# Side-chain swaps in a minibinder for molybdopterin molybdenumtransferase

The target is molybdopterin molybdenumtransferase from Pseudomonas.

Target sequence: MDDLIQHRVVCTEMIALSQALGRVTAEEVFSPVDVPGRDISVLDGYALRAVDVPELGGYLLLVGPDSRDMPLQARQAARVLTGSPLPAGADSVVALQRCRVYGPRIWCPPLRMGEHISKRAHLLQRGQPVVSADKRLVAWDIDLLAAAGFPRIKVYRSSTA

Starting binder: SNLFLRAKIMQIPDPDDPYDVVIITHGYYDEDDPDSEFIPVVISTYLLDKKTGETRLLEEEEL

Predicted structure:
């Protein structure tokens, strides 16, 4: 008997995230990427290595936009904007108004390592579940799916009257 | 219409607070422009409970 009965397929559909609020997931979804994908500045300022700033503050070399793709070297700082990724090698950001620029140099106040950044993979690590199966989607879920790069999600079909 | 195909996330850490503020900017890239910058449409602000991972929406603003 059981060998002759075809298992029924649950009705599902792929929908755009803009239509997904309140729908129920038909599968577990795993993040293909870290979110955020890089350390991000949370304010306008200067990215640098905390170890390069003396306990009472000090001067660093302000690098220009042409050095943007290069890893930050010892005692260098680079301008960053709110929401921008940090250059490689930087671990901290000092607020724009806390610094003083003098030609090719910038004075930076004392700081703690990791100030004013959003860490890579803080919300999602690659391979981490984003949403479980059979979950009613709320706004946070949809925002995470969007940040992880999913334009669509598999859900159970809505019943119609 | 804005499809909100992409989101950018910024988390504001506070080591002395059990919560972090998370700002999610929804938007899109112009499909007809290969040099398109990200076009923001909606900003959502959440509190994230660092112990539980639970979130609460604080504010949503259309741009």

All structures and outcomes here are predicted by a model, and none has been checked by experiment.

## 1. Ile24Phe and Tyr46Ser

How does the starting binder fare with Ile24Phe in its second strand and Tyr46Ser in its third?

Predicted binding is weaker. One position gains an aromatic ring and the other loses one, but neither design can be placed reliably on the target, so contacts offer no explanation. The start remains the running best.

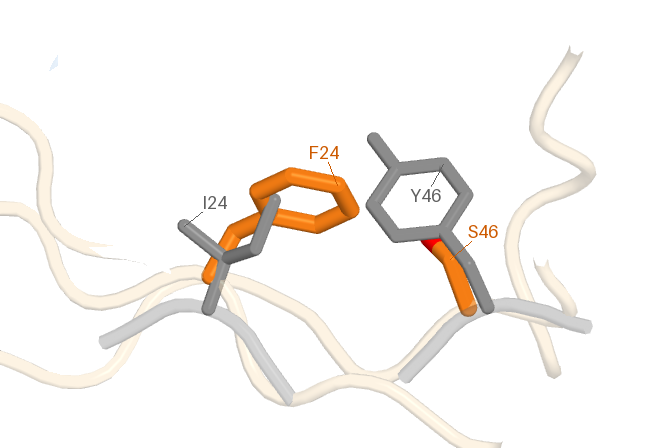
Ile24Phe and Tyr46Ser, with old side chains gray and new ones orange; target residues, otherwise blue, are too distant to appear. Dashes in these pictures mark polar contacts in a single prediction; the text counts only contacts that most of the models share.

## 2. Ala7Leu and Tyr46Phe

What happens when Ala7Leu, in the binder's first strand, is paired with Tyr46Phe?

This design is less likely to bind, by the model, and is set aside. Leucine adds bulk and phenylalanine removes a hydroxyl, but the complex is still uncertain and neither swap can be singled out.

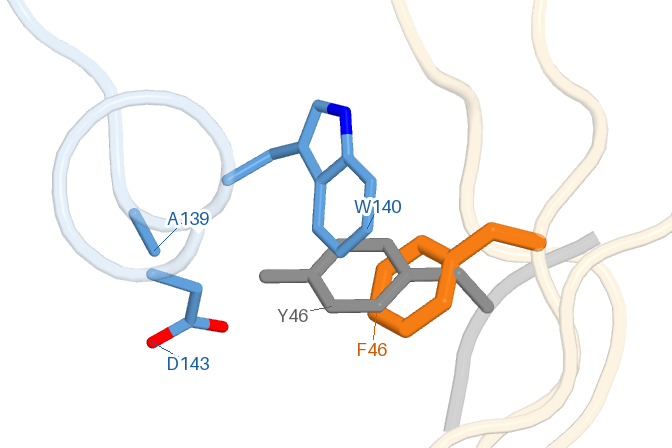
Tyr46Phe near target Ala139, Trp140 and Asp143.

## 3. His26Thr

What does His26Thr do in the binder's second strand?

The swap is predicted to be damaging, so His26 stays. Threonine generally suits strands, but that is evidently not enough here, and there are no dependable contacts to show why.

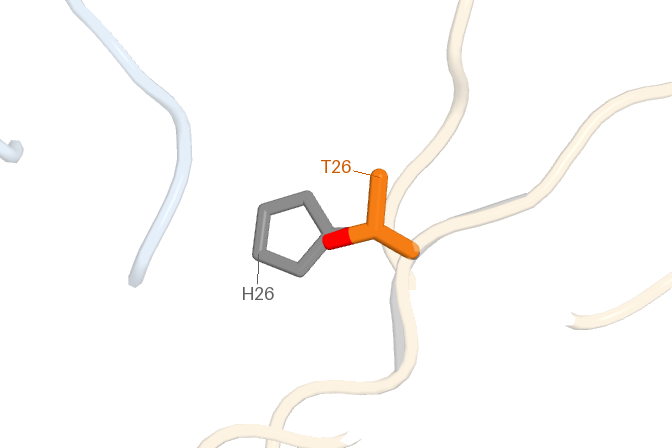
His26Thr, with the old binder overlaid on the new pose and no target residue near enough to draw.

## 4. Tyr46Phe

How does the binder respond to Tyr46Phe alone?

Predicted affinity falls, and the start is still the running best. Only the hydroxyl is removed, which suggests that it is useful, although neither complex is certain enough to identify a partner for it. This loss may also contribute to the result of design 2.

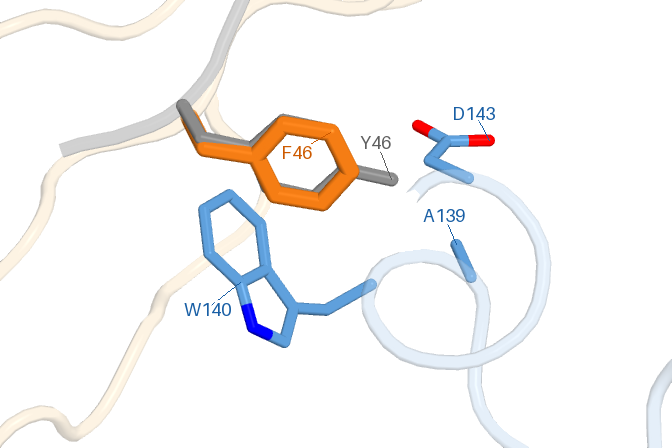
Tyr46Phe alongside target Ala139, Trp140 and Asp143.

## 5. Ile9Val

What comes of shortening a side chain in the binder's first strand with Ile9Val?

Predicted binding is stronger. Previously hard to place, the binder now takes a defined position, with Val9 against target Val35 and Leu123. Valine keeps isoleucine's branched, nonpolar character with one carbon fewer, so it may fit this hydrophobic patch more easily. This design becomes the running best.

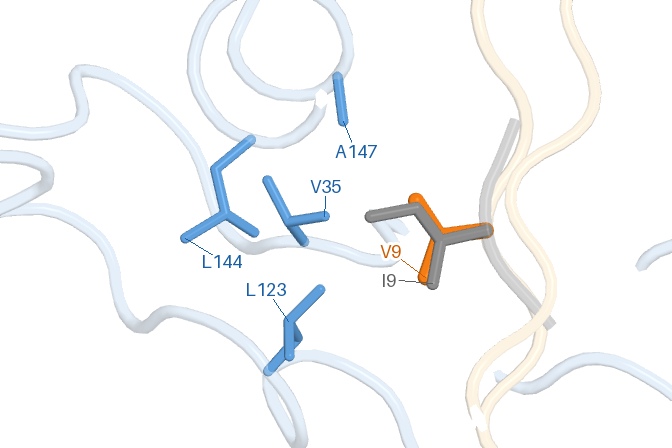
Ile9Val among target Val35, Leu123, Leu144 and Ala147.

## 6. Val22Ile

How does lengthening a side chain in the binder's second strand, with Val22Ile, play out?

Predicted affinity falls sharply. Val22 rests against Trp140 on a target helix, whereas with isoleucine the model cannot settle on a bound arrangement. The two side chains are chemically alike, so the likely problem is a lack of room for the extra carbon. Val22 is retained.

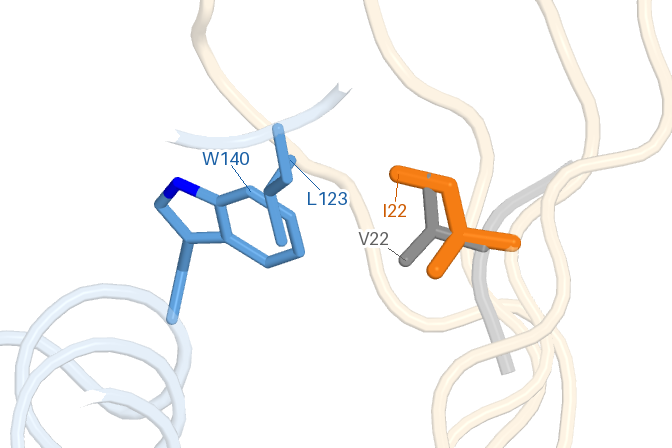
Val22Ile overlaid on the earlier pose, near target Leu123 and Trp140.

## 7. Gln11Glu

What is the effect of adding a negative charge to the binder's first strand with Gln11Glu?

The swap is predicted to be tolerated, with essentially no change. Like glutamine, glutamate lies against target His122 and hydrogen-bonds to it, and the backbone hydrogen bond to target Ser118 persists. Their similar shapes seem to make them interchangeable here. The running best keeps Gln11.

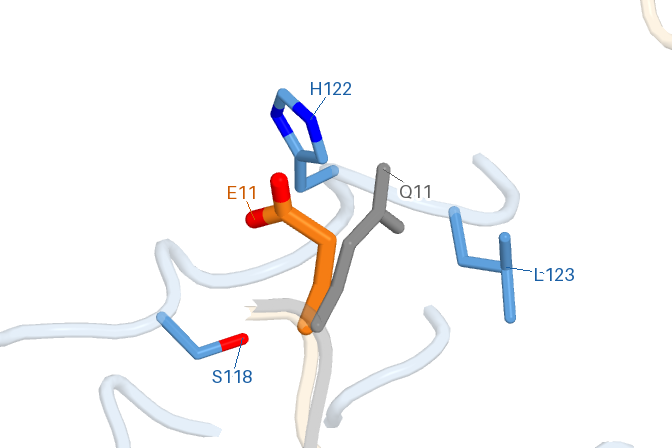
Gln11Glu beside target Ser118, His122 and Leu123.

## 8. Val22Gln

What if binder position 22 becomes polar, through Val22Gln?

By the model, this design is far less likely to bind. Valine's contact with target Trp140 gives way to an uncertain complex. Glutamine and isoleucine differ in polarity but are both larger than valine, which points to a size limit. Val22 stays.

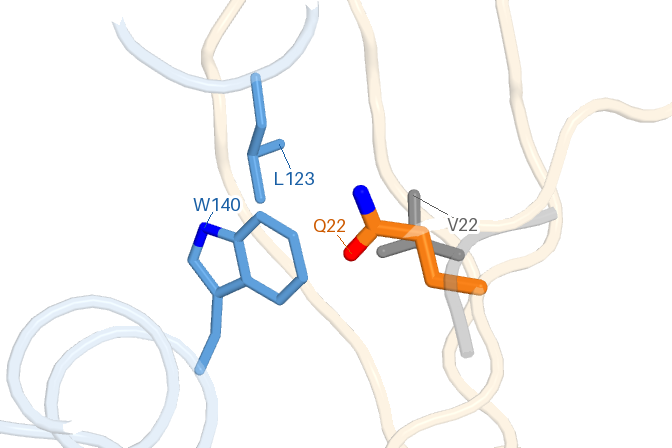
Val22Gln superimposed on the earlier pose, with target Leu123 and Trp140.

## 9. Tyr46Ile

How does the binder do when Tyr46Ile replaces a ring with a branched aliphatic side chain?

Predicted binding is weaker. In the running best, Tyr46 lies against target Trp140 and Asp143, hydrogen-bonding to Asp143 and to the backbone of Trp140. With isoleucine, no reliable placement emerges, plausibly because it offers neither the flat ring nor the hydroxyl. Tyr46 is kept.

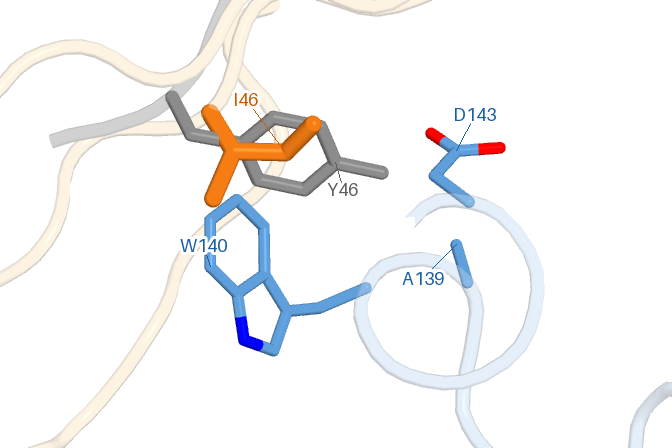
Tyr46Ile overlaid on the earlier pose, near target Ala139, Trp140 and Asp143.

## 10. Met10Tyr

What follows from putting an aromatic ring in the binder's first strand with Met10Tyr?

The swap is predicted to be severely damaging and is dropped. Met10 nestles against the target loop residues Ile40, Val42 and Thr82, while the tyrosine design has no trustworthy bound structure. Flexible methionine can probably follow this surface in a way that a broad, rigid ring cannot.

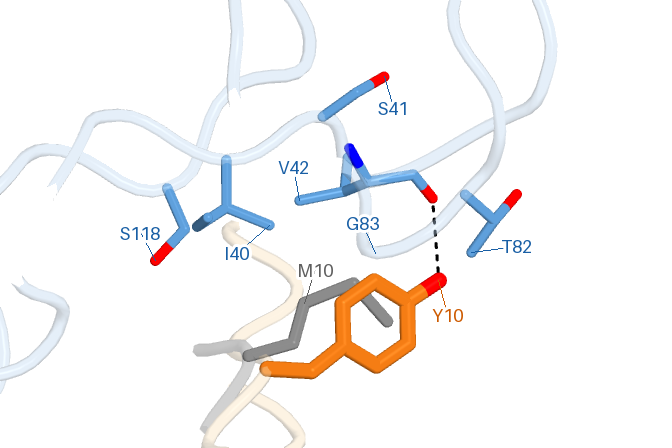
Met10Tyr amid target residues including Ile40, Val42 and Thr82.

## 11. Gln11Val

What happens when Gln11Val makes binder position 11 short and nonpolar?

Predicted affinity rises sharply, giving a new running best. Val11 keeps the backbone hydrogen bond to target Ser118 and the contact with target His122, but gives up glutamine's hydrogen bond to that histidine. That bond is therefore dispensable in the model. Valine favors strand geometry and may hold the backbone ready to meet Ser118, though the contacts alone do not explain so large a gain.

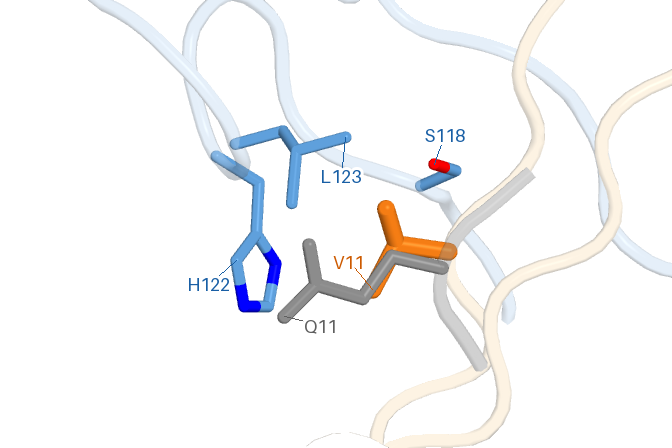
Gln11Val beside target Ser118, His122 and Leu123.

## 12. Phe4Val

How does Phe4Val, early in the binder's first strand, affect the design?

The swap is predicted to be advantageous and is carried forward. Phe4 has no consistent contact with the target, whereas Val4 meets target Pro151. Its neighbors engage too: binder Leu5 reaches target Leu17 and Ala146, and binder Arg6 reaches target Gly149. The smaller side chain may let this whole end of the strand lie closer to the target.

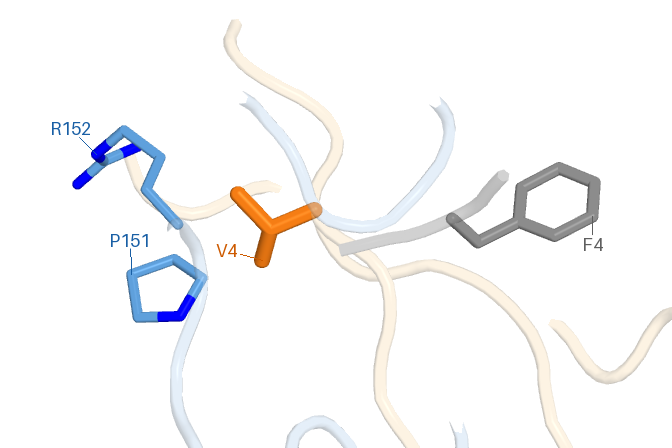
Phe4Val near target Pro151 and Arg152, with the old binder overlaid on the new pose.

## 13. His26Ala and Thr55Pro

What results from combining His26Ala in the binder's second strand with Thr55Pro in its fourth?

The design is more likely to bind, by the model, and both swaps join the running best. Locally little changes: position 26 still only grazes target Asp143, and proline touches target Trp140 as threonine does.

Elsewhere, a hydrogen bond forms between the backbones of binder Ala7 and target Ala146. Binder Val11 and Val22 lose contact with target Leu123, and binder Tyr46 stops pressing against Asp143 while still hydrogen-bonding to it. The binder may be seated a little differently, but neither swap can be credited alone.

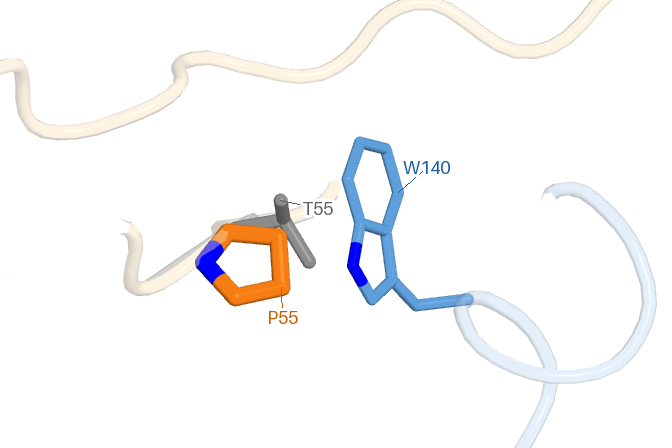
Thr55Pro next to target Trp140.

## 14. Ala7Leu

What does Ala7Leu do as the only swap in the running best?

Predicted binding is much weaker. Ala7 sits against Ala146 and Ala147 on a target helix. Leucine keeps those contacts and also reaches target Asp143, but the backbone hydrogen bond to Ala146 disappears. Binder Val4 also leaves target Pro151, and binder Leu5 leaves target Leu17 and Ala146. The added bulk probably wedges the strand away, and Ala7 is retained.

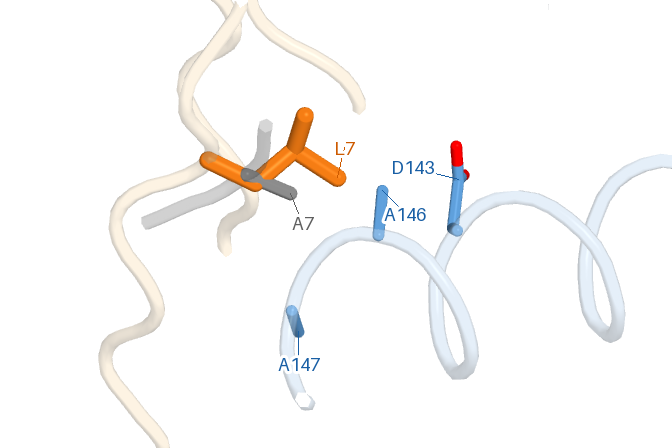
Ala7Leu facing target Asp143, Ala146 and Ala147.

## 15. Arg6Ala and Ala26Tyr

How does the binder fare when Arg6Ala shrinks one side chain and Ala26Tyr enlarges another?

Predicted affinity falls, and neither swap is kept. Tyr26 leans on target Asp143 and hydrogen-bonds to it, where alanine only brushes it. Position 6, however, trades its contact with target Gly149 for a faint one with target Ala146. Binder Ala7 loses its backbone bond to Ala146, and binder Val22 parts from target Trp140. These losses seem to outweigh the new bond, though either swap could be responsible.

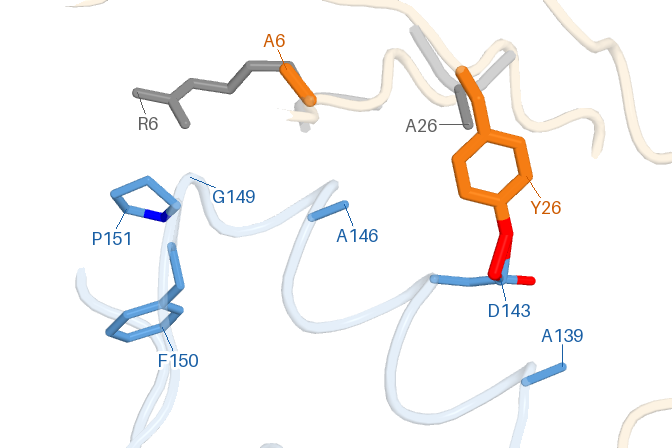
Arg6Ala and Ala26Tyr with target residues including Asp143, Ala146 and Gly149.

## 16. Ala7Tyr and Val22Tyr

What is the outcome of giving the binder both Ala7Tyr and Val22Tyr?

The pair is predicted to be highly damaging, so the running best stands. Ala7 fits against target Ala146 and Ala147, and Val22 against target Trp140, but with the tyrosines the binder's placement becomes uncertain. Crowding would agree with the earlier swaps at both positions, although their effects cannot be separated here.

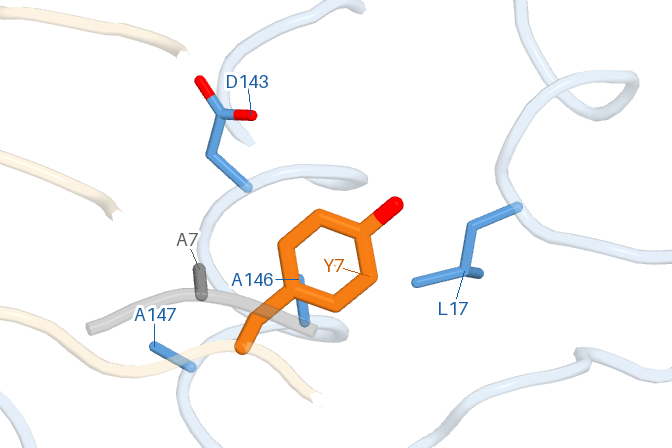
Ala7Tyr near target Leu17, Asp143, Ala146 and Ala147.

## 17. Tyr46Gly

How does the design respond to Tyr46Gly in the binder's third strand?

Predicted affinity falls steeply. Glycine hardly reaches target Trp140 and cannot replace tyrosine's hydrogen bond to target Asp143; it may also loosen the strand.

The interface shifts as well. Binder Val9, Val11 and Asp20 gain contacts with target Ala147, Leu123 and His122, respectively. Meanwhile binder Val4 and Met10 separate from target Pro151 and Ile40, and binder Ala7 loses its backbone bond to target Ala146. The gains apparently do not compensate, and Tyr46 stays.

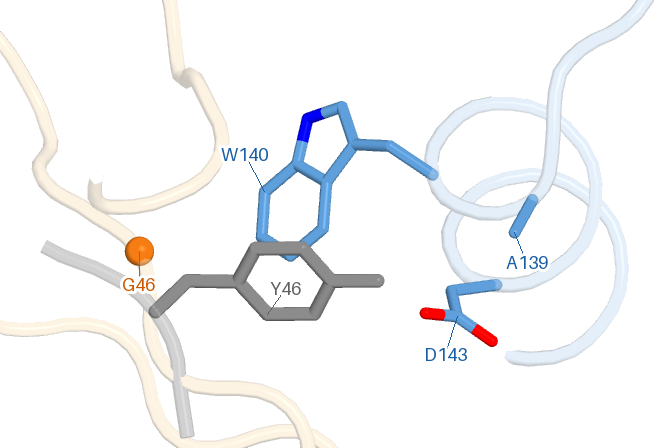
Tyr46Gly opposite target Ala139, Trp140 and Asp143.

## 18. Asp49Asn

What comes of removing a charge from the binder's third strand with Asp49Asn?

Predicted binding is about the same. Neither residue makes a lasting contact with the target, which probably explains why the charge matters so little. The running best is unchanged.

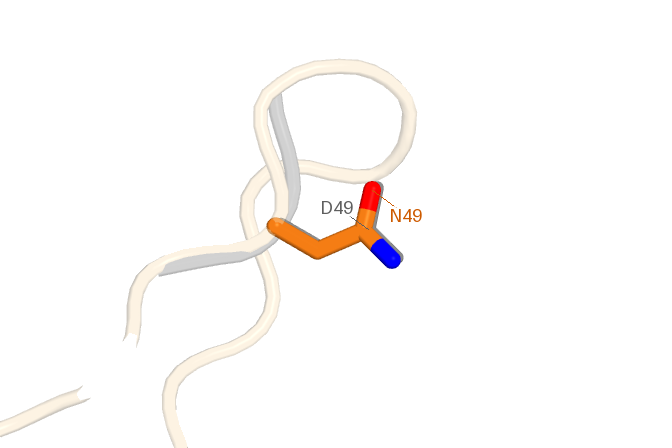
Asp49Asn, with no target residue close enough to show.

## What this target wants from a binder

The best overall is design 13, which carries Phe4Val, Ile9Val, Gln11Val, His26Ala and Thr55Pro. Its predicted binding is far stronger than the start's, and its interface is modelled with confidence.

Final binder: SNLVLRAKVMVIPDPDDPYDVVIITAGYYDEDDPDSEFIPVVISTYLLDKKTGEPRLLEEEEL

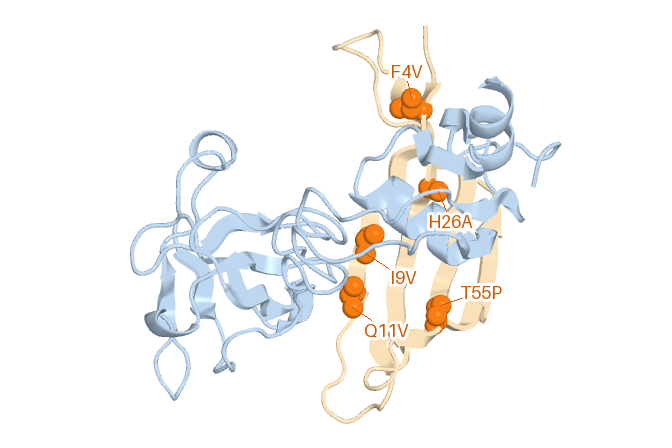
The whole final complex, with the target pale blue, the binder pale orange and the side chains that differ from the start as orange spheres.

The predictions favor a first strand that lies close to the target, held by backbone hydrogen bonds from binder Ala7 to target Ala146 and from binder Val11 to target Ser118. Compact side chains suit it: alanine at position 7 and valine at 4, 9 and 11. At position 10, flexible methionine is preferred to tyrosine against target Ile40, Val42 and Thr82. Binder Leu5, Arg6 and Ile12 extend this contact surface.

Around target Trp140, the favored arrangement is a largely nonpolar cluster of binder Val22, Ile24, Tyr46, Leu48 and Pro55. Position 22 does best with small valine, and position 46 with tyrosine, which supplies both a ring and a hydrogen bond to target Asp143. Binder Asp20 also hydrogen-bonds to target His122, and binder Glu31 forms a salt bridge with target Arg152, though no swap tests either.

The predictions argue against enlarging binder positions 7 and 22, placing a bulky ring at 10, or removing the hydroxyl or ring at 46. They favor keeping the whole interface closely fitted over adding a local contact at its expense.